Side-chain choices in a minibinder against a bacterial DinB-like protein

The target is a bacterial DinB-like domain-containing protein: MTPREELLKRLHRAWEAFHESYAGLSDPDLLKAGVTGTWSVKDIIAHVTWWEEEALTHLPVILAGGRPPRYSVTYGGIDAFNARMTELRKDLSLGEVLRQRDLVHGRLVALLETAPEPALAGQTRFRRRLRLDTYGHYPKHTRAIRAWRERRLA

The starting binder has 69 residues: MEEEIKKIAKELRKLFKKAEKARKSLSQRKKNAYDFLGDIFISAEKEKDPEAKLRLLKIVLAMFKRVSE

Predicted complex (target, then binder):
Amino acid sequence: MTPREELLKRLHRAWEAFHESYAGLSDPDLLKAGVTGTWSVKDIIAHVTWWEEEALTHLPVILAGGRPPRYSVTYGGIDAFNARMTELRKDLSLGEVLRQRDLVHGRLVALLETAPEPALAGQTRFRRRLRLDTYGHYPKHTRAIRAWRERRLA
Amino acid sequence: MEEEIKKIAKELRKLFKKAEKARKSLSQRKKNAYDFLGDIFISAEKEKDPEAKLRLLKIVLAMFKRVSE
């Protein structure tokens, strides 16, 4: 299995688990607050999509040998960034959130399918950032959604 | 460096024009890839640092060639 095939497999597996975690929920349930803090499943999906957008913005910089700005310097930390991005997207409809989810994820897959081989092999900044923003990130939200659904059944 | 930047940018503009003409026959995977690469190309054209611009343009060209395989 090539490094590209391995990364694509990790991405697909984690993405499918994330998608499955909210499969079968009605539109009202997707909008219900309180899954994580005040966030709904819709908010979580938008949040996951923004981090994929972050990957699409910064991974090309890494490929070109540059260094993306640190969140502590630019935004006052990741928590401040997350709060700002959540607020900016509060007015999007559920339909628009789902459309952006699919569009952005398709572009992320395209980036991974086309990235130069040296970036994908071994311990690279590309691999680390990809993991942190995507397949290493989805699982905590997958678990939060599953735990919320279990609480509702209890 | 300016000469290499101009050469790569010119080649990329020709390649993107060809991909746009063929767009209706492209798979969704290729459409996604060309759209993403177009965004990076626009960002590279706005880059003021010649070294950073050249590196980004080279990356876009390499990725474009992989898409068109």
């Amino acid at each position: 299995m090539t490094p590209r095939e391995e990364l694509l497999k990790r991405l697909h597996r984690a993405w499918e688990a994330f998608h499955e975690s909210y499969a079968g929920l009605s539109d009202p349930d997707l909008l219900k607050a309180g899954v994580t803090g005040t966030w709904s499943v819709k908010d979580i999906i938008a949040h996951v999509t923004w981090w994929e957008e972050e990957a699409l913005t910064h991974l090309p910089v890494i490929l070109a040998g540059g260094r993306p700005p640190r969140y502590s310097v630019t935004y006052g930390g990741i928590d401040a960034f997350n709060a700002r991005m959540t607020e900016l997207r509060k007015d999007l409809s559920l339909g628009e959130v789902l459309r952006q989810r699919d569009l952005v994820h398709g572009r992320l897959v395209a980036l991974l399918e086309t990235a130069p081989e040296p970036a994908l092999a071994g311990q690279t900044r590309f691999r680390r950032r990809l993991r942190l923003d995507t397949y290493g990130h989805y699982p905590k939200h997958t678990r939060a959604i599953r735990a919320w659904r279990e609480r509702r059944l209890a | 460096m300016e000469e290499e930047i101009k050469k790569i940018a010119k080649e990329l503009r020709k390649l993107f024009k060809k991909a746009e003409k063929a767009r209706k026959s492209l798979s969704q995977r290729k459409k996604n890839a060309y759209d993403f690469l177009g965004d990076i190309f626009i960002s590279a054209e706005k880059e003021k640092d010649p070294e950073a611009k050249l590196r980004l343009l080279k990356i876009v060209l390499a990725m474009f060639k992989r898409v068109s395989e």

The site is mostly helical. One stretch of the target presents Leu56, Thr57, Pro60, Val61, Leu63 and Ala64, and another presents Gly106, Arg107, Ala110, Leu111, Glu113 and Thr114 before entering a loop at Ala115 and Pro116. Target Arg4 completes this surface, which the binder faces with its second and third helices.

All structures and effects on binding here are computed predictions, and none is measured. Each candidate makes one or two replacements in the incumbent, the best binder so far.

Are Arg29Glu and Arg55Tyr worth making together? Binder Arg29 forms a salt bridge with target Glu113, while Arg55 rests on target Ala64 and hydrogen-bonds to its backbone. Probably not; binding is predicted to fall sharply. No reliable bound arrangement emerges. Glutamate may repel Glu113 and tyrosine may miss the backbone bond, but their effects cannot be separated.

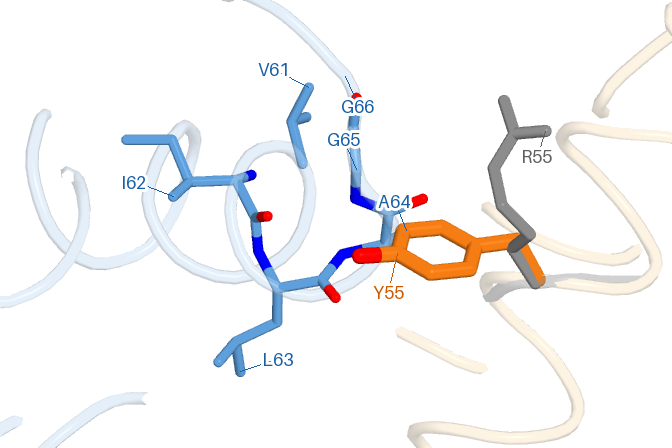
Arg55Tyr is overlaid on the incumbent's pose, with the old side chain gray, the new one orange, and target residues including Leu63, Ala64 and Gly65 blue. Dashes in these pictures mark polar contacts in a single prediction; the text goes by what most predictions agree on, which may be fewer bonds.

Should we keep Met63Asn, cut it, or be indifferent? This third-helix methionine lies against target Leu111 and Thr114. Cut it; predicted binding is far worse. The candidate cannot be placed with confidence, plausibly because a short, polar amide is a poor substitute for a long, flexible side chain on a nonpolar patch.

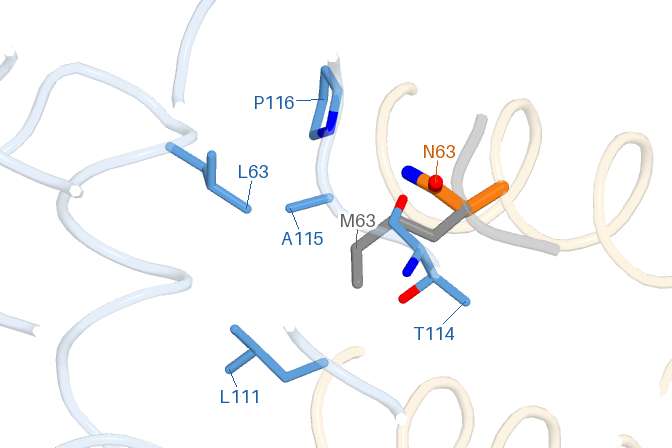
Met63Asn is shown beside target Leu63, Leu111 and Thr114.

What do Arg55Leu and Arg66Glu do to binding? Binder Arg55 holds target Ala64. Binder Arg66 touches the target's Thr114 and like-charged Arg4, and hydrogen-bonds to the backbone of Glu113. They are predicted to impair it severely, and the new contacts are uncertain. Although glutamate could complement Arg4, neither new side chain can donate a hydrogen bond, which may matter more.

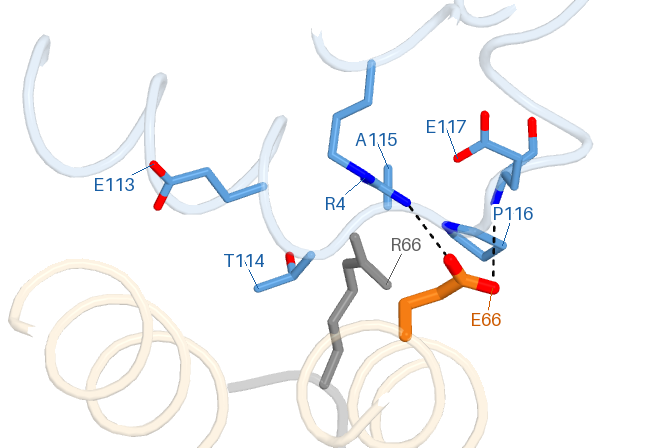
Arg66Glu appears with target Arg4, Glu113 and Thr114.

Is it worth combining Met63Leu with Val67Gln? Both original residues meet target Thr114, and the methionine also reaches Leu111. Probably not; a large loss of binding is expected. With no dependable pose, we can only suggest that branched leucine fits less well, that polar glutamine disturbs the packing, or both.

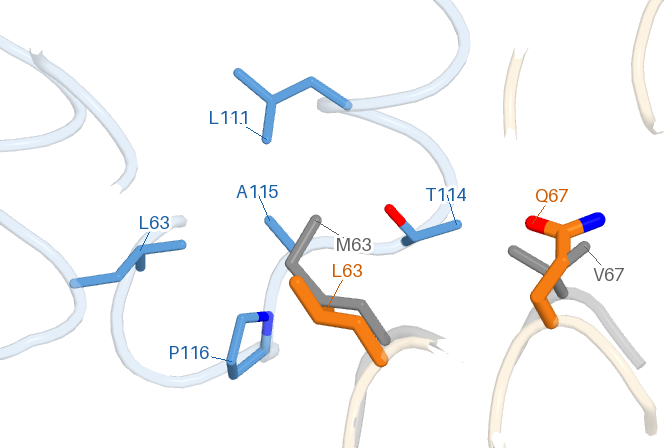
Met63Leu and Val67Gln are drawn near target Leu111, Thr114 and Pro116.

What is the call on Ile59Ala: keep, cut or indifferent? The isoleucine, on the third helix, sits against target Leu63 and Ala64. Cut; modelled binding worsens. The binder's placement becomes uncertain, and alanine's lone methyl group is probably too small to cover this hydrophobic surface.

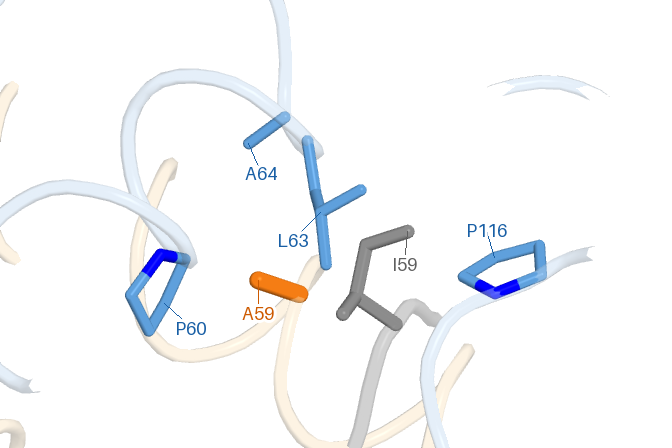
Ile59Ala is shown with target Pro60, Leu63 and Ala64.

How do Lys18Glu and Asn32Phe affect binding? Lys18, on the binder's first helix, has no consistent target partner, while Asn32 on the second lies over target Gly106. They impair it, according to the prediction, and leave no trustworthy pose. A phenyl ring may be too bulky here, though the charge reversal could also contribute.

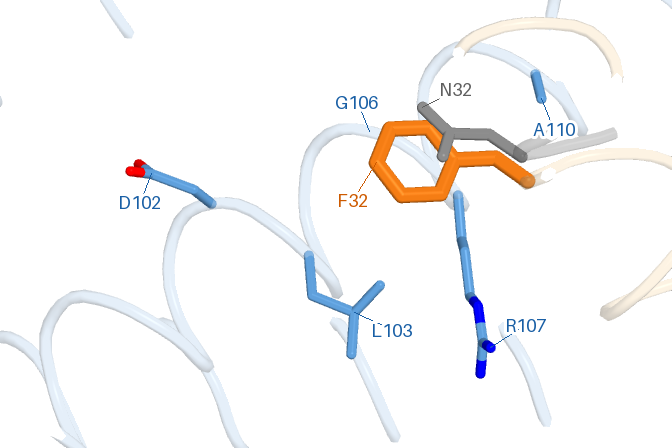
Asn32Phe appears beside target Gly106, Arg107 and Ala110.

Would Phe36Leu be worthwhile? The ring projects from the second helix onto target Leu56, Pro60 and Leu111. Probably, yes. A large gain in binding is predicted, and this candidate becomes the incumbent. Leucine settles against target Ala110 and Leu111. It gives up some of the ring's reach, but its smaller size may let the helices seat together more comfortably.

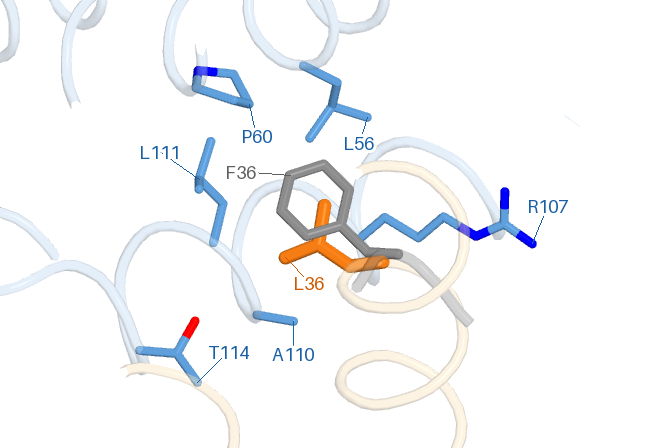
Phe36Leu is drawn among target Leu56, Pro60, Ala110 and Leu111.

Do we keep, cut or shrug at Ala33Ser with Met63Ile? Binder Ala33 grazes target Ala110, and Met63 now rests on target Thr114. Cut; computed binding deteriorates greatly. No convincing complex results. Isoleucine branches close to the backbone and may lack methionine's reach, while serine is less favorable in a helix than alanine.

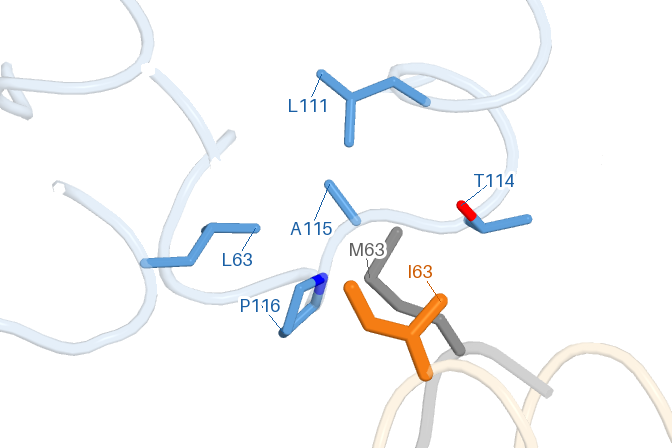
Met63Ile is shown near target Leu111, Thr114 and Pro116.

What happens to binding with Asn32Met and Met63Arg? The outgoing residues touch target Gly106 and Thr114, respectively. It is predicted to suffer badly, with no reliable contacts to inspect. Placing a charge in the methionine's largely nonpolar surroundings could be costly, as could lengthening binder residue 32.

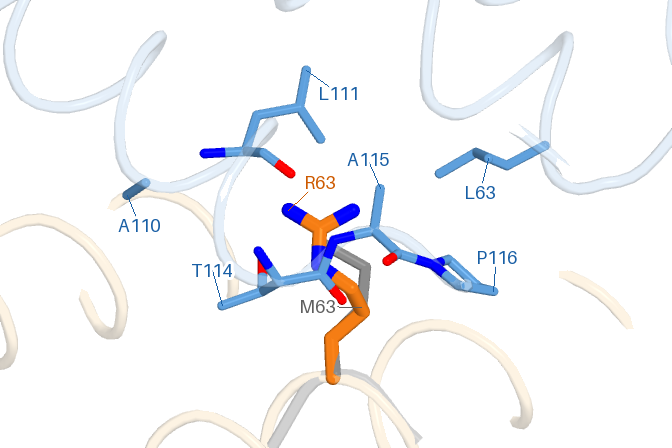
Met63Arg is overlaid on the incumbent's pose near target Leu63, Leu111 and Thr114.

Is Asn32Val worth making alone? The asparagine lies against target Gly106. Not for binding; little change is expected, and the incumbent stays. Valine leans on target Arg107 instead, apparently exchanging one modest contact for another.

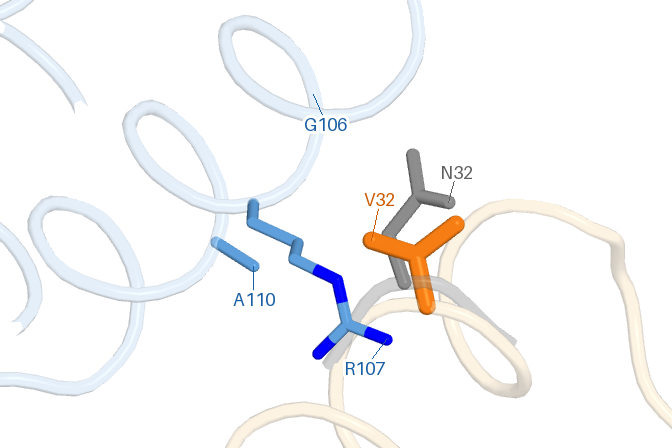
Asn32Val appears with target Gly106, Arg107 and Ala110.

Keep, cut or indifferent for Asp39Val with Met63His? Asp39, on the binder's second helix, forms a salt bridge with target Arg107, and Met63 meets target Thr114. Cut; binding is expected to be much weaker. The pose is unresolved, but valine cannot form that bridge, and a rigid, polar histidine may fit poorly where methionine lies.

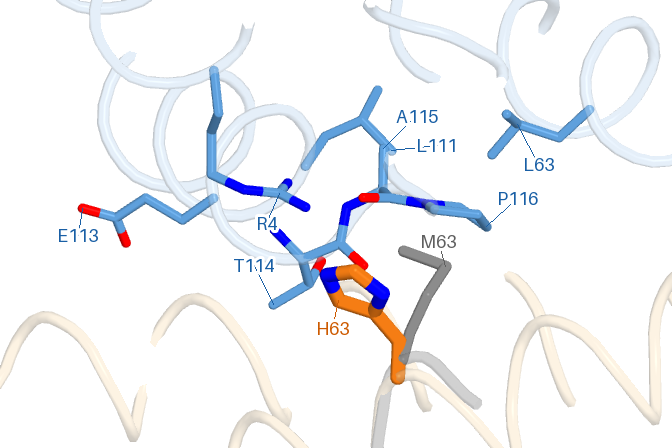
Met63His is overlaid on the incumbent's pose beside target Leu111, Thr114 and Pro116.

What do Ala19Val and Val67Ala mean for binding? Binder Ala19, on the first helix, makes no lasting target contact, and Val67 only brushes target Thr114. They improve predicted binding, and both pass into the new incumbent. Val19 still has no steady partner and Ala67 still just grazes Thr114, so the contacts do not explain the gain. Better packing within the binder or a steadier third helix is possible.

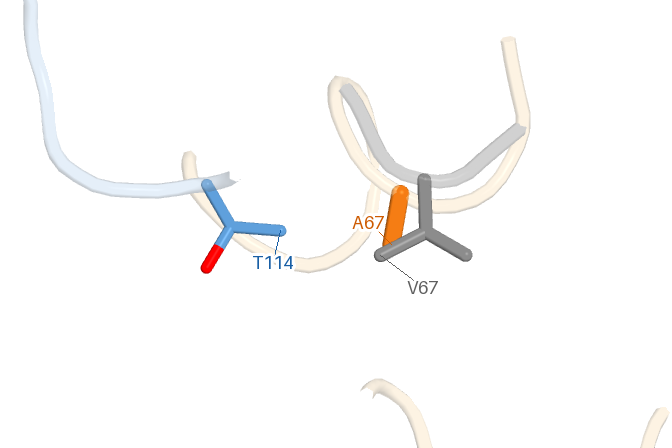
Val67Ala is shown next to target Thr114.

Is there value in Asp39Gln plus Arg55Met? The aspartate pairs with target Arg107, and the arginine both touches target Ala64 and bonds to its backbone. Not for binding; the prediction is about level, so neither is carried forward. Glutamine hydrogen-bonds to Arg107, and methionine retains the packing against Ala64. This suggests that the two charges are dispensable together when related contacts survive.

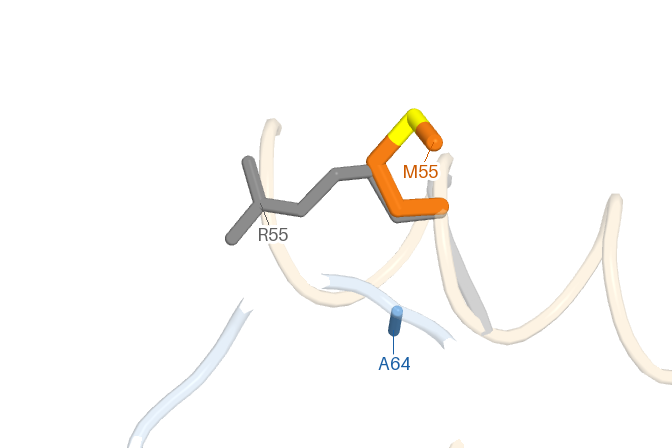
Arg55Met is drawn beside target Ala64.

Should Leu36Tyr with Met63Leu be kept, cut or treated as neutral? Binder Leu36 nestles against target Ala110 and Leu111, and Met63 against target Thr114. Cut; modelled binding drops steeply, and no clear pose remains. Tyrosine may bring back aromatic crowding, but Met63Leu also features in an earlier large loss, so either could be responsible.

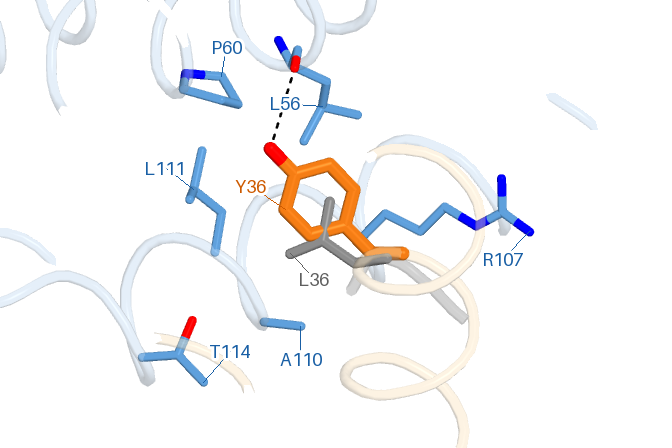
Leu36Tyr appears among target Pro60, Ala110 and Leu111.

How does binding respond to Ser43Arg and Ile59Leu? Ser43, on the binder's second helix, has no regular target contact, while Ile59 touches target Leu63 and Ala64. It is predicted to improve, making this candidate the incumbent. Arg43 lies along target Thr57 and hydrogen-bonds to the backbones of Leu56 and Thr57. Leu59 meets target Pro60, Leu63 and Pro116. Arginine's reach and leucine's different branching may both help, though neither is tested alone.

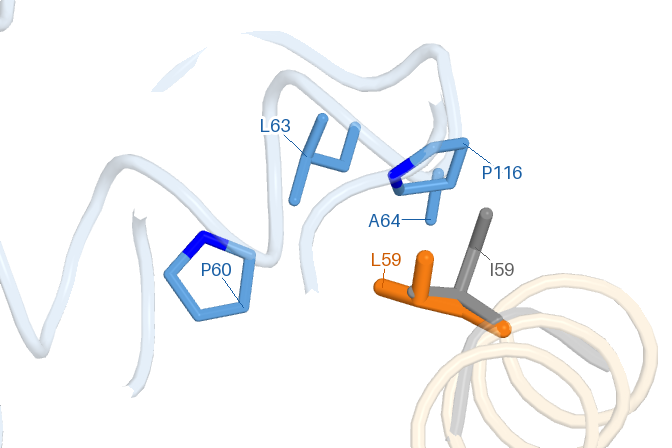
Ile59Leu is shown with target Pro60, Leu63, Ala64 and Pro116.

Is Ile40Arg worth adopting? This second-helix isoleucine rests on target Pro60. Probably not; binding is predicted to fall. Arginine still touches Pro60, but binder Arg43 loses its backbone bonds to target Leu56 and Thr57 and its packing on Thr57. The two arginines, about a helical turn apart, may crowd or repel each other.

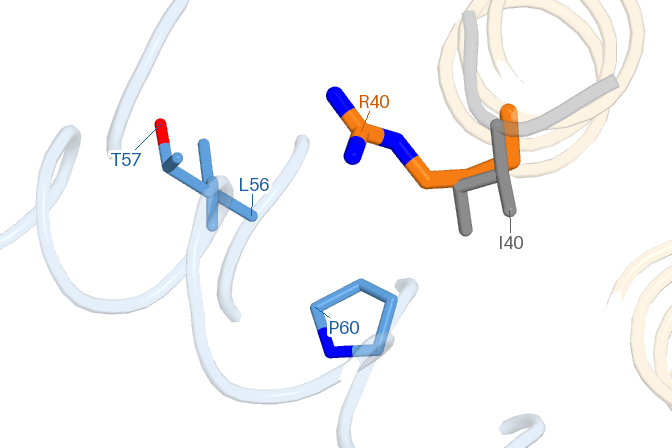
Ile40Arg is drawn near target Leu56, Thr57 and Pro60.

What is the verdict on Asp35Leu with Ala67Arg: keep, cut or indifferent? Binder Asp35 makes only glancing contact with target Arg107, as Ala67 does with target Thr114. Cut; predicted binding is far worse. Yet leucine now lies against Arg107, and arginine meets Thr114 and forms a salt bridge with target Glu113. These contacts do not account for the loss, although removing a negative charge near Arg107 might contribute.

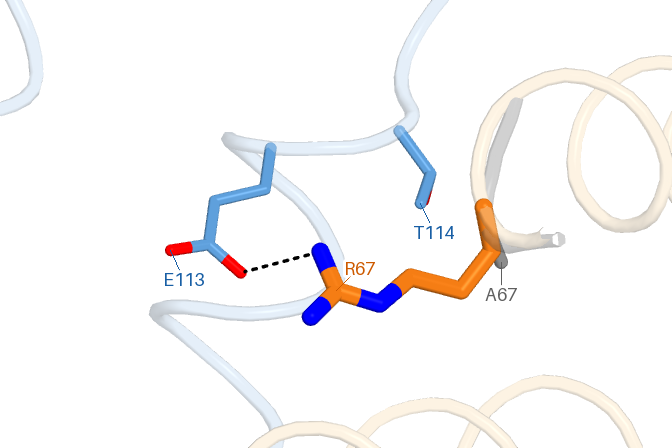
Ala67Arg appears beside target Glu113 and Thr114.

The best design overall carries Ala19Val, Phe36Leu, Ser43Arg, Ile59Leu and Val67Ala. Its interface is modelled with confidence, and it is predicted to bind far better than the start.

Its sequence is: MEEEIKKIAKELRKLFKKVEKARKSLSQRKKNAYDLLGDIFIRAEKEKDPEAKLRLLKLVLAMFKRASE

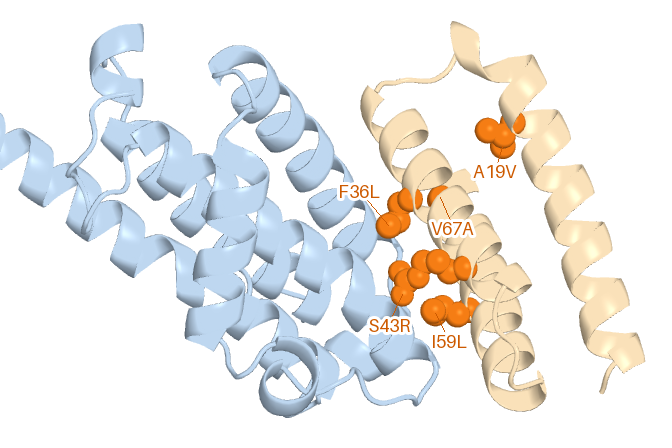
The whole final complex shows the target in pale blue and the binder in pale orange, with side chains that differ from the start as orange spheres.

Against this target, the predictions favor a nonpolar center of well-fitted side chains on the binder's second and third helices. Leu36 against target Ala110 and Leu111 has the clearest support. Ile40 covers target Pro60, binder Leu56 meets target Ala64, and Leu59 spans target Pro60, Leu63 and Pro116. Methionine is favored at 63, against target Thr114: every candidate replacing it fares far worse, although only asparagine is tested alone.

Around that center, the favored design pairs binder Arg29 with target Glu113 and Asp39 with target Arg107. Binder Arg43 and Arg55 reach the target's backbone, and Arg66 rests on target Arg4 and Thr114. Valine is tolerated at binder position 32, as are Gln39 and Met55 together, while Val19 with Ala67 is favored as a pair. The predictions argue against an aromatic ring at 36, alanine at 59, a short polar residue at 63, and arginine at 40 beside Arg43. They also caution against choosing a replacement just because it adds a contact.